The target was a DHHA1 domain-containing protein from Streptococcus.

Target sequence: AMSGIDATFVVSKNTQGYVSISARSRSKINVQRIMENMGGGGHFNLSAAQIKDLTVAEVTRKLNQEIIDEVIKKEEVIVE

Starting nanobody, numbered sequentially along the chain: QVQLVESGGGLVQPGGSLRLSCAASGSIFSILASGWYRQAPGKQRELVAHINSRGRTNYADSVKGRFTISRDNAKNTVYLQMNSLKPEDTAVYYCNELHLVTEGDEVHIYRVFLSWGQGTQVTVSS

Predicted starting complex, target first:
């Protein structure tokens, strides 16, 4: 296997103009905290957010930043 | 999809220096963090040095002041400069990287995963 760390984020725009993120983690990555910082929530391994008033590009940029911040804060992904 | 290749290992005398490289190739992606690890025969793999995407570094106590991790983003390469080498530094050195990649045409799919290199031998002979 390539890694013991695996998290997936799916970003889509619905017909009402909201941007939705669904997030799943099969690892130590805390997607609940990432989604809470995006304005959503859920469980450690399965979380989501819906974002108004931002484009897909803006949401993507913010999501990337939140993922980076979570990795930096925890340092846990490299120790493995 | 992403491959990490270590190089720069070899045989060196105590007190000498080596520079290890870890080159990444594959799909366009963001690199979230990179690290160097080592494993001596009969021992567990241990962290040597870590650098995150913001440039923050962390080192094992046994190498502080002697080893320096750095990244060249233009070359997608992470380095480990090893100075004042000691026989106890003898090990296979591995790099890893935490990647953020994009997939999918109809929706944006982002995946975070960790890749490991195959290792490069460093031998410090007395």
């Amino acid at each position: 296997a390539m890694s013991g760390i695996d998290a997936t984020f799916v970003v889509s725009k619905n017909t009402q103009g909201y941007v939705s993120i669904s997030a799943r983690s099969r690892s130590k990555i805390n997607v609940q905290r990432i989604m809470e910082n995006m304005g959503g929530g859920g469980h450690f391994n399965l979380s989501a957010a819906q974002i108004k008033d931002l484009t897909v590009a803006e949401v993507t940029r913010k999501l990337n930043q939140e993922i980076i911040d979570e990795v930096i804060k925890k340092e846990e992904v490299i120790v493995e | 999809q992403v491959q990490l290749v270590e190089s720069g290992g070899g045989l060196v005398q105590p007190g000498g220096s080596l520079r290890l490289s870890c080159a990444a190739s594959g799909s366009i992606f963001s690199i979230l963090a990179s690290g160097w690890y080592r494993q001596a025969p009969g021992k567990q793999r241990e962290l040597v040095a870590h650098i995150n995407s913001r440039g923050r570094t962390n080192y094992a106590d046994s190498v502080k002041g002697r080893f320096t991790i750095s990244r060249d983003n233009a070359k997608n390469t992470v380095y480990l400069q090893m100075n004042s080498l000691k026989p106890e530094d003898t090990a296979v050195y591995y790099c890893n990287e935490l990647h953020l990649v994009t997939e999918g045409d109809e929706v944006h799919i982002y995946r975070v995963f960790l890749s490991w290199g195959q290792g490069t031998q460093v031998t410090v002979s007395s």

All structures and binding effects described here were model predictions, and experiments might show something different.

## Variant 1: position 109

With phenylalanine in place of Ile109 in CDR3, the nanobody was expected to be a weaker binder than the starting design. Isoleucine had rested against Val10 in a strand of the target, and the ring kept that contact while also reaching target Thr8. Elsewhere, binder Val112 gained target Ile67 and binder Arg54 lost target Ile72. These changes did not clearly explain the result, although β-branched isoleucine may suit an extended backbone better. The starting design remained the incumbent, the best design so far.

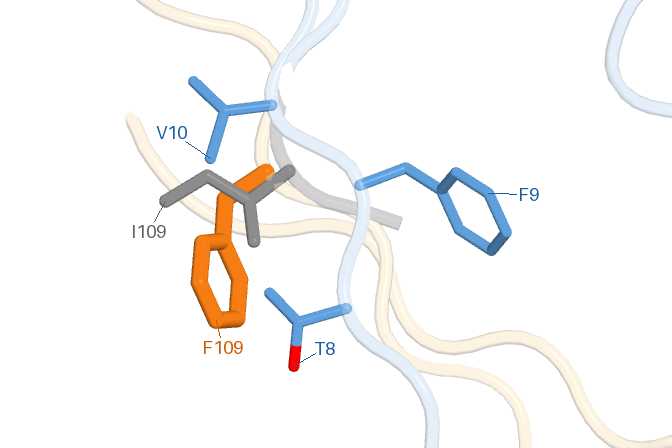
Phenylalanine in place of Ile109 beside target Thr8, Phe9 and Val10, with the old side chain in gray, the new one in orange and target residues in blue. Only one of the repeated predictions is pictured each time, with dashes for its possible hydrogen bonds; the discussion ignores those that don't recur across predictions.

## Variant 2: position 32

Histidine in place of Leu32 in CDR1 gave what was expected to be a weaker binder. Leucine had lain against Ile67 and Ile68 on a target helix, whereas histidine touched Asn64 and Ile68. The nanobody settled somewhat differently, making new contacts with target Ile72 and Glu75, but its Arg54 lost both the salt bridge to target Asp69 and its hold on Ile72. A polar ring was probably a poor match for the hydrophobic patch, and leucine was retained.

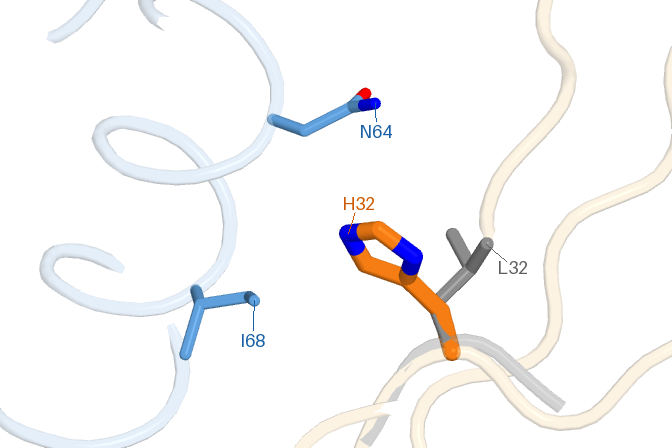
Histidine in place of Leu32 near target Asn64 and Ile68, with the old binder laid onto the new pose.

## Variant 3: positions 112 and 113

This variant carried serine in place of Val112 and tyrosine in place of Phe113, both in CDR3, and was expected to be a weaker binder. Valine had met target Ala7 through both backbone hydrogen bonding and side-chain packing, while phenylalanine had only grazed target Ile5. The variant could not be placed on the target with confidence, so its contacts were unknown. Neither substitution was kept.

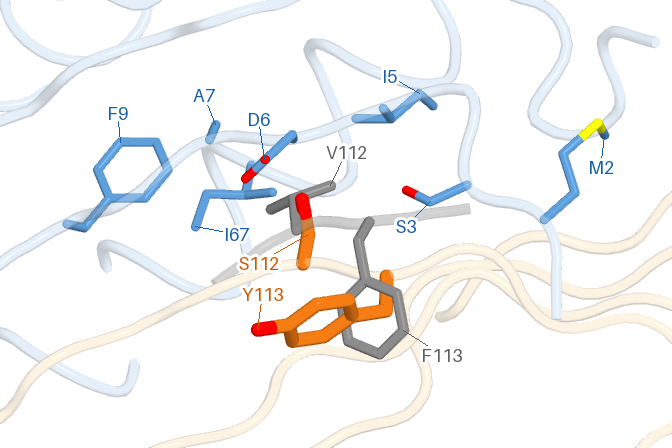
Serine in place of Val112 and tyrosine in place of Phe113, shown with target residues including Ile5, Ala7, Phe9 and Ile67.

## Variant 4: position 112

Serine in place of Val112, now on its own, was expected to make a much weaker binder. Again no reliable binding arrangement emerged, so this substitution was sufficient to unsettle the modelled complex. Serine can form the same backbone hydrogen bonds as valine, but it has less nonpolar surface to offer target Ala7 and favors strands less. Either difference could have undermined the pairing of CDR3 with the target strand. Valine stayed.

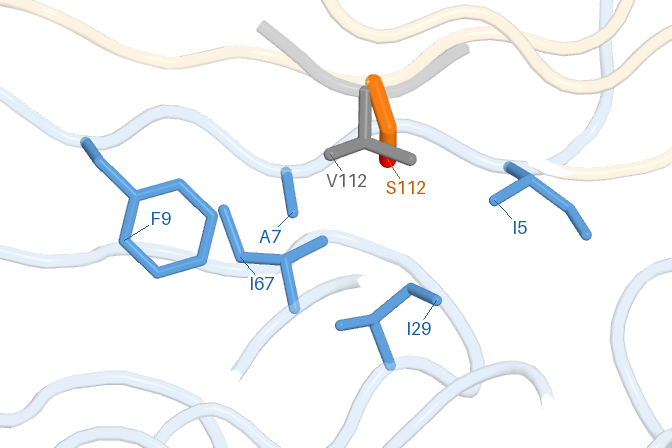
Serine in place of Val112 among target Ile5, Ala7, Phe9, Ile29 and Ile67, with the variant laid onto the earlier design's pose.

## Variant 5: position 114

A weaker binder was expected from valine in place of Leu114, at the end of CDR3. Leucine had only brushed target Met2, Ser3 and Ile5. Valine sat against target Ile5 and Ile78, and binder Trp116 gained target Val79, but the nanobody moved and its Arg54, Leu98 and Leu100 lost target Ile72, Ile5 and Ile67, respectively. The closer local fit apparently came at the expense of packing elsewhere, and the incumbent stood.

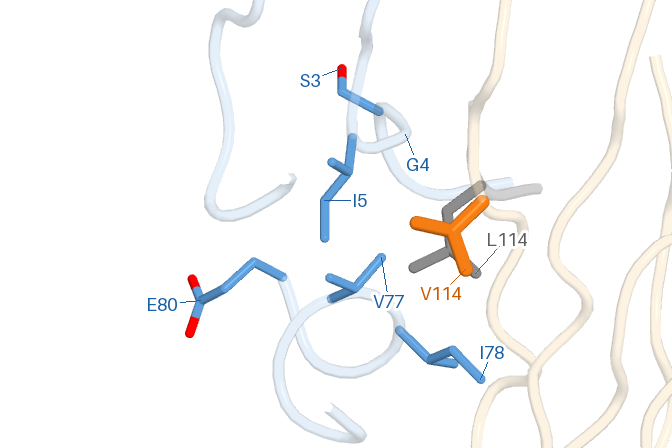
Valine in place of Leu114 near target Gly4, Ile5 and Ile78.

## Variant 6: positions 110 and 113

Serine in place of Tyr110, together with tyrosine in place of Phe113, was expected to yield a stronger binder. Tyr110 had lain against target Val11 and Thr60 and hydrogen-bonded to the latter. Serine gave up these contacts, preserved the backbone pairing with target Phe9 and formed a hydrogen bond to Asn64 on the target helix. Tyr113 made only glancing contact with target Gly4 and Ile5.

Binder Thr102 also bonded to Asn64, and binder Leu100 and Val107 gained target Ile68 and Ser12. The losses included the salt bridge from binder Arg111 to target Asp6. A smaller residue at 110 may have let CDR3 settle against the helix, although the two substitutions were not separated. Both passed into the new incumbent.

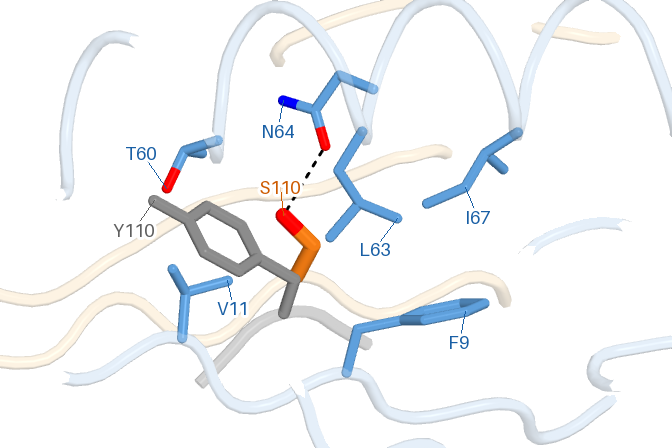
Serine in place of Tyr110 among target Phe9, Val11, Thr60 and Asn64.

## Variant 7: position 54

With lysine in place of Arg54 in CDR2, the variant was expected to be about as strong a binder as the incumbent. Lysine kept arginine's packing against target Ile72 but not its salt bridge to target Asp69. Meanwhile, binder Val112 gained target Ala7, and binder Trp116 engaged target Ala1 and Met2. The salt bridge either contributed little or was offset by these gains. Arginine was retained.

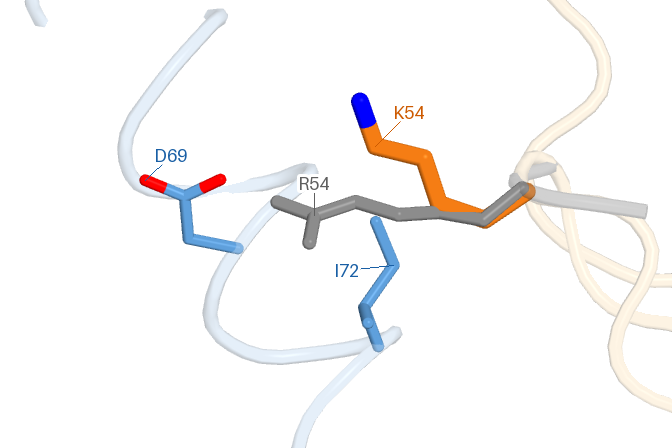
Lysine in place of Arg54 beside target Asp69 and Ile72.

## Variant 8: positions 106 and 113

Arginine in place of Glu106 and lysine in place of Tyr113 left an equally strong binder, as far as the predictions could tell. Both the old and new residues at 106 merely skimmed target Val11 and Val56, and Lys113 stayed in faint contact with target Ile5. Such peripheral CDR3 side chains probably had enough solvent around them to accommodate the added positive charge. The pair was not adopted.

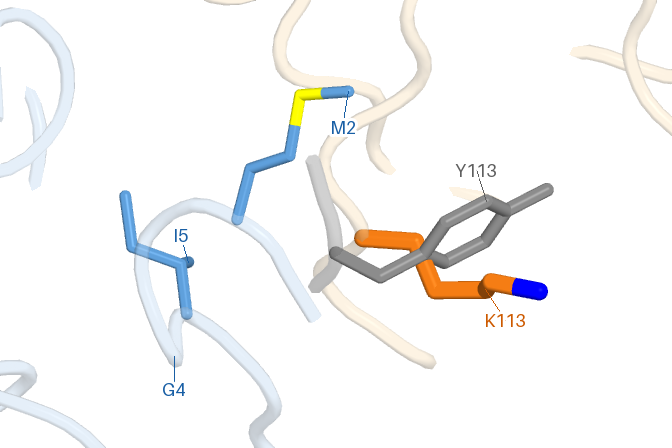
Lysine in place of Tyr113 near target Met2, Gly4 and Ile5.

## Variant 9: positions 52 and 98

Tyrosine in place of Asn52 in CDR2, with isoleucine in place of Leu98 in CDR3, was expected to make neither a stronger nor a weaker binder. Position 52 exchanged a hydrogen bond to target Glu75 for ring packing against target Ile72, Glu75 and Ile78. Position 98 kept target Val71 and traded Ile78 for Ile5 and Val77. Hydrophobic contact grew elsewhere too, but binder Leu114 lost its backbone bond to target Gly4. The added packing may have just balanced the lost hydrogen bonds, and the incumbent was unchanged.

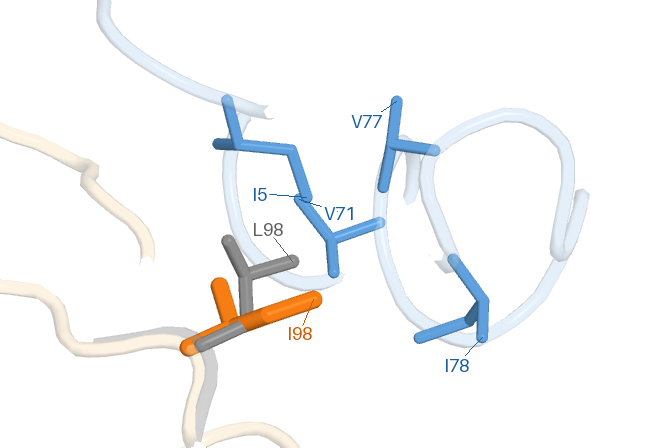
Isoleucine in place of Leu98 among target Ile5, Val71, Val77 and Ile78.

## Variant 10: positions 102 and 110

Asparagine in place of Thr102 was combined with tyrosine in place of Ser110, and the result was expected to be a weaker binder. Both original CDR3 side chains had hydrogen-bonded to target Asn64. Asn102 found no lasting partner, and Tyr110 returned to target Val11 and Thr60 while keeping the backbone link to Phe9. Binder Leu100 lost target Ile68, and binder His108 lost target Ala57 and its hydrogen bond to Thr60. This was consistent with a role for small hydroxyl residues near Asn64, without showing which substitution mattered more. Thr102 and Ser110 were kept.

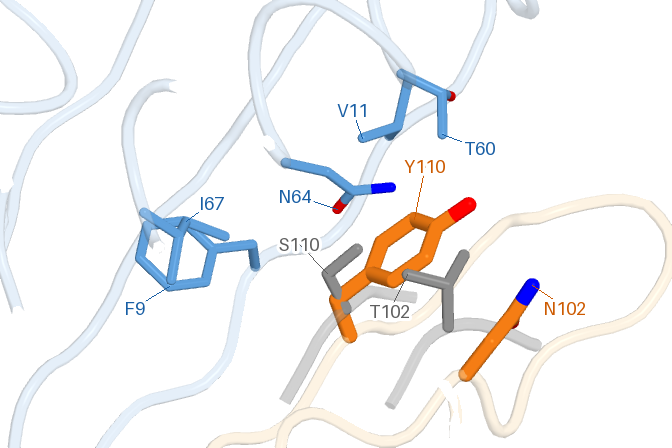
Tyrosine in place of Ser110 and asparagine in place of Thr102, with target Phe9, Val11, Thr60 and Asn64.

## Variant 11: position 112

Tyrosine in place of Val112 was expected to produce a weaker binder. In the incumbent, valine paired with the backbone of target Ala7 and leaned on target Ile29. Tyrosine extended the backbone bonding to target Asp6 and spread across Asp6, Ala7, Ile29, Ile67 and Val71, so local contacts did not explain the decline. Binder Arg54 lost its salt bridge, but that loss had been tolerated in variant 7. Taken with the serine result, this suggested a site suited to a compact nonpolar side chain. Valine remained.

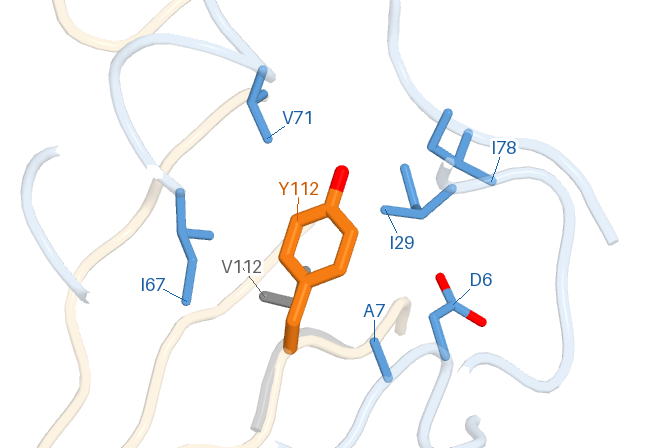
Tyrosine in place of Val112 among target Asp6, Ala7, Ile29, Ile67 and Val71.

## Variant 12: positions 98 and 114

A binder of similar strength was expected with tyrosine in place of Leu98 and lysine in place of Leu114. Tyr98 kept target Val71, left Ile78, and both touched and hydrogen-bonded to target Asp6. Lys114 preserved the backbone bond to target Gly4, formed a salt bridge with Asp6 and lay against target Glu80. The cost of stripping water from these polar groups may have cancelled the benefit of their new interactions. Neither substitution was carried forward.

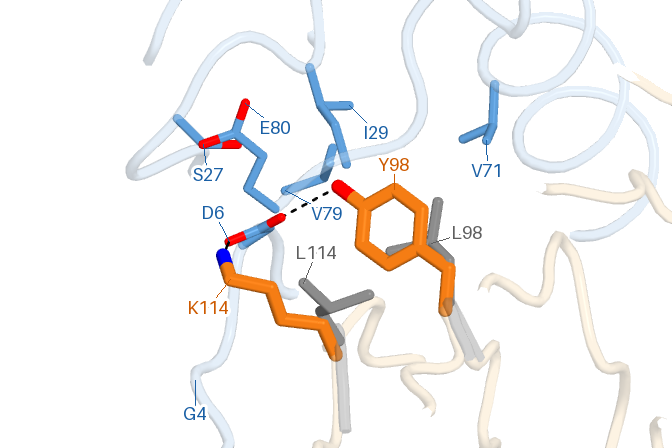
Lysine in place of Leu114 and tyrosine in place of Leu98, with target Gly4, Asp6, Val71 and Glu80.

## Variant 13: position 114

With asparagine in place of Leu114, the nanobody was expected to be a stronger binder. Asparagine maintained the backbone bond to target Gly4 and added side-chain contact with target Asp6. Binder Val112 exchanged target Ile29 for Asp6 and Ala7, and binder His50 gained a hydrogen bond to target Glu75, while binder Leu98 and Leu100 lost target Ile78 and Ile68. A short, neutral amide plausibly suited the neighborhood of Asp6 better than leucine or valine, at less desolvation cost than lysine. This variant became the incumbent.

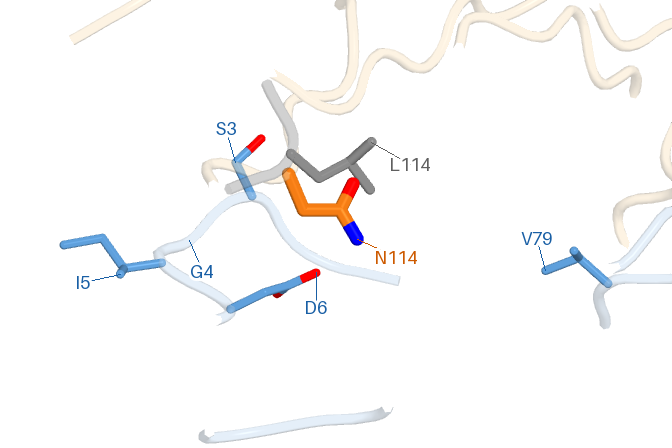
Asparagine in place of Leu114 beside target Gly4, Ile5 and Asp6.

## Variant 14: position 107

Glycine in place of Val107 in CDR3 was expected to leave the nanobody about as strong a binder as before. Valine's contact with target Ser12 disappeared, and glycine only just reached target Val11 and Val56. Binder Leu100 and Val112 regained target Ile68 and Ile29. The side chain at 107 therefore seemed dispensable, or its loss easily compensated, but the incumbent kept valine.

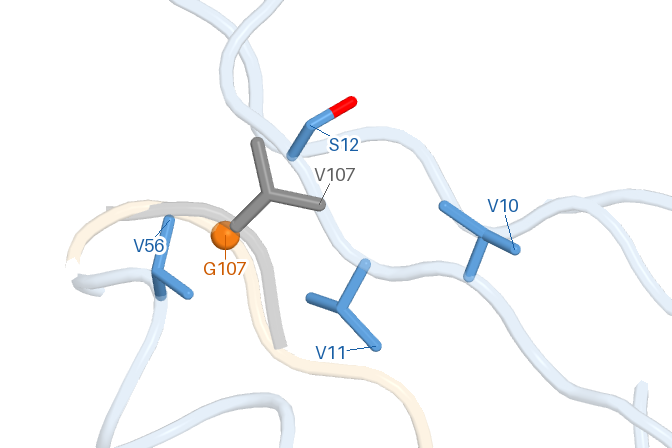
Glycine in place of Val107 near target Val10, Val11, Ser12 and Val56.

## Variant 15: position 113

The variant with glutamate in place of Tyr113 was expected to be a weaker binder. Tyrosine had by now settled against target Ile5, whereas glutamate touched target Ala1 in a complex that was arranged differently. Since phenylalanine, tyrosine and lysine had all been accommodated here, negative charge was a possible culprit, perhaps through its nearness to hydrophobic Ile5 or acidic Asp6 on the target. The altered arrangement left that explanation uncertain. Tyrosine was retained.

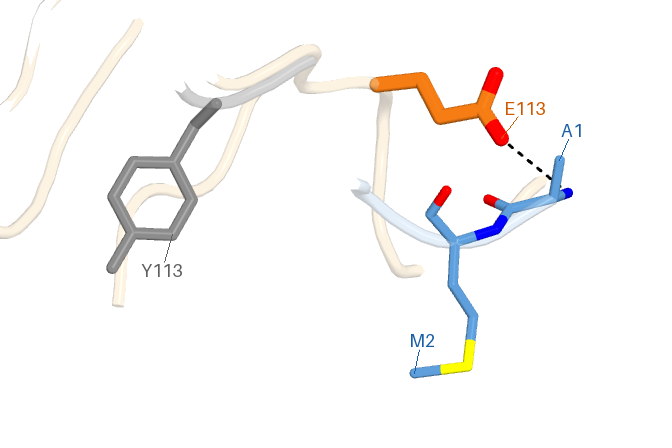
Glutamate in place of Tyr113 near target Ala1 and Met2, with the old binder laid onto the new pose.

## Variant 16: position 33

Leucine in place of Ala33 in CDR1 gave what was expected to be a stronger binder. Alanine had reached only target Glu75, while leucine also lay against Val71 and Val79 in the target's helical region. Binder Asn52 recovered its hydrogen bond to Glu75. The longer nonpolar side chain probably filled space that alanine had left open, and the substitution was adopted.

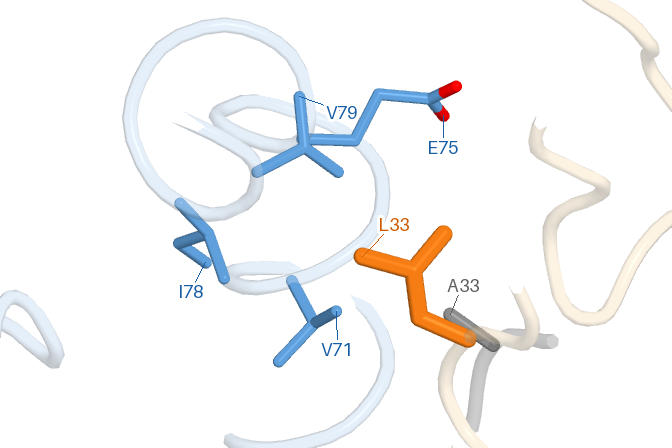
Leucine in place of Ala33 among target Val71, Glu75, Ile78 and Val79.

## The resulting design

Variant 16 was the best design overall. It had a confidently modelled interface and was expected to be a much stronger binder than the starting nanobody. It carried leucine in place of Ala33, serine in place of Tyr110, tyrosine in place of Phe113 and asparagine in place of Leu114.

Final sequence: QVQLVESGGGLVQPGGSLRLSCAASGSIFSILLSGWYRQAPGKQRELVAHINSRGRTNYADSVKGRFTISRDNAKNTVYLQMNSLKPEDTAVYYCNELHLVTEGDEVHISRVYNSWGQGTQVTVSS

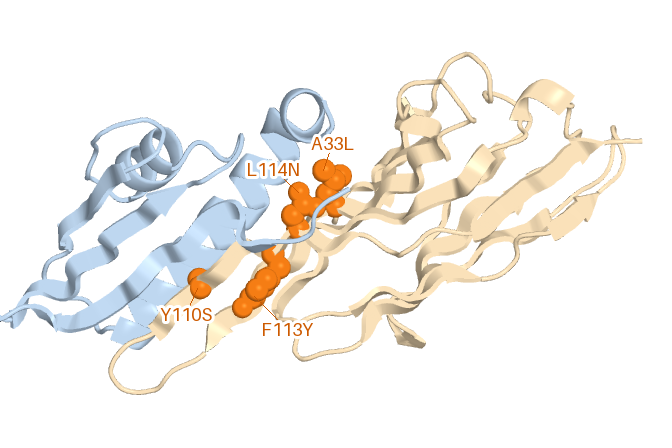
The whole final complex, with the target in pale blue, the binder in pale orange and the side chains that differ from the start as orange spheres.

## What the predictions favored

The predictions favored a CDR3 that ran along the target's N-terminal strand, with the backbones of binder residues 108, 110, 112 and 114 bonded to target Val11, Phe9, Asp6 and Ala7, and Gly4. Along this stretch they preferred compact, β-branched side chains at 109 and 112, and asparagine at 114, which hydrogen-bonded to target Asp6 in the final complex. A small hydroxyl residue at 110, facing target Asn64, also appeared useful, although it was never tested alone.

On the target's helical face, the models favored aliphatic side chains at binder positions 32 and 33, against Ile68, Val71 and Val79. Binder Leu100 covered target Ile67, His50 and Asn52 supplied hydrogen bonds to target Glu75, and Arg54 paired with target Asp69. Positions 54, 106 and 107 tolerated the replacements tried, as did 52 and 98 in paired substitutions.

The predictions disfavored serine at 112 most strongly, and also tyrosine at 112, histidine at 32, phenylalanine at 109, glutamate at 113, valine at 114, and asparagine at 102 combined with tyrosine at 110. Larger rings and extra salt bridges did not reliably improve predicted binding, and the models instead favored side chains that fitted their sites while preserving both the strand pairing and the packing on the helix.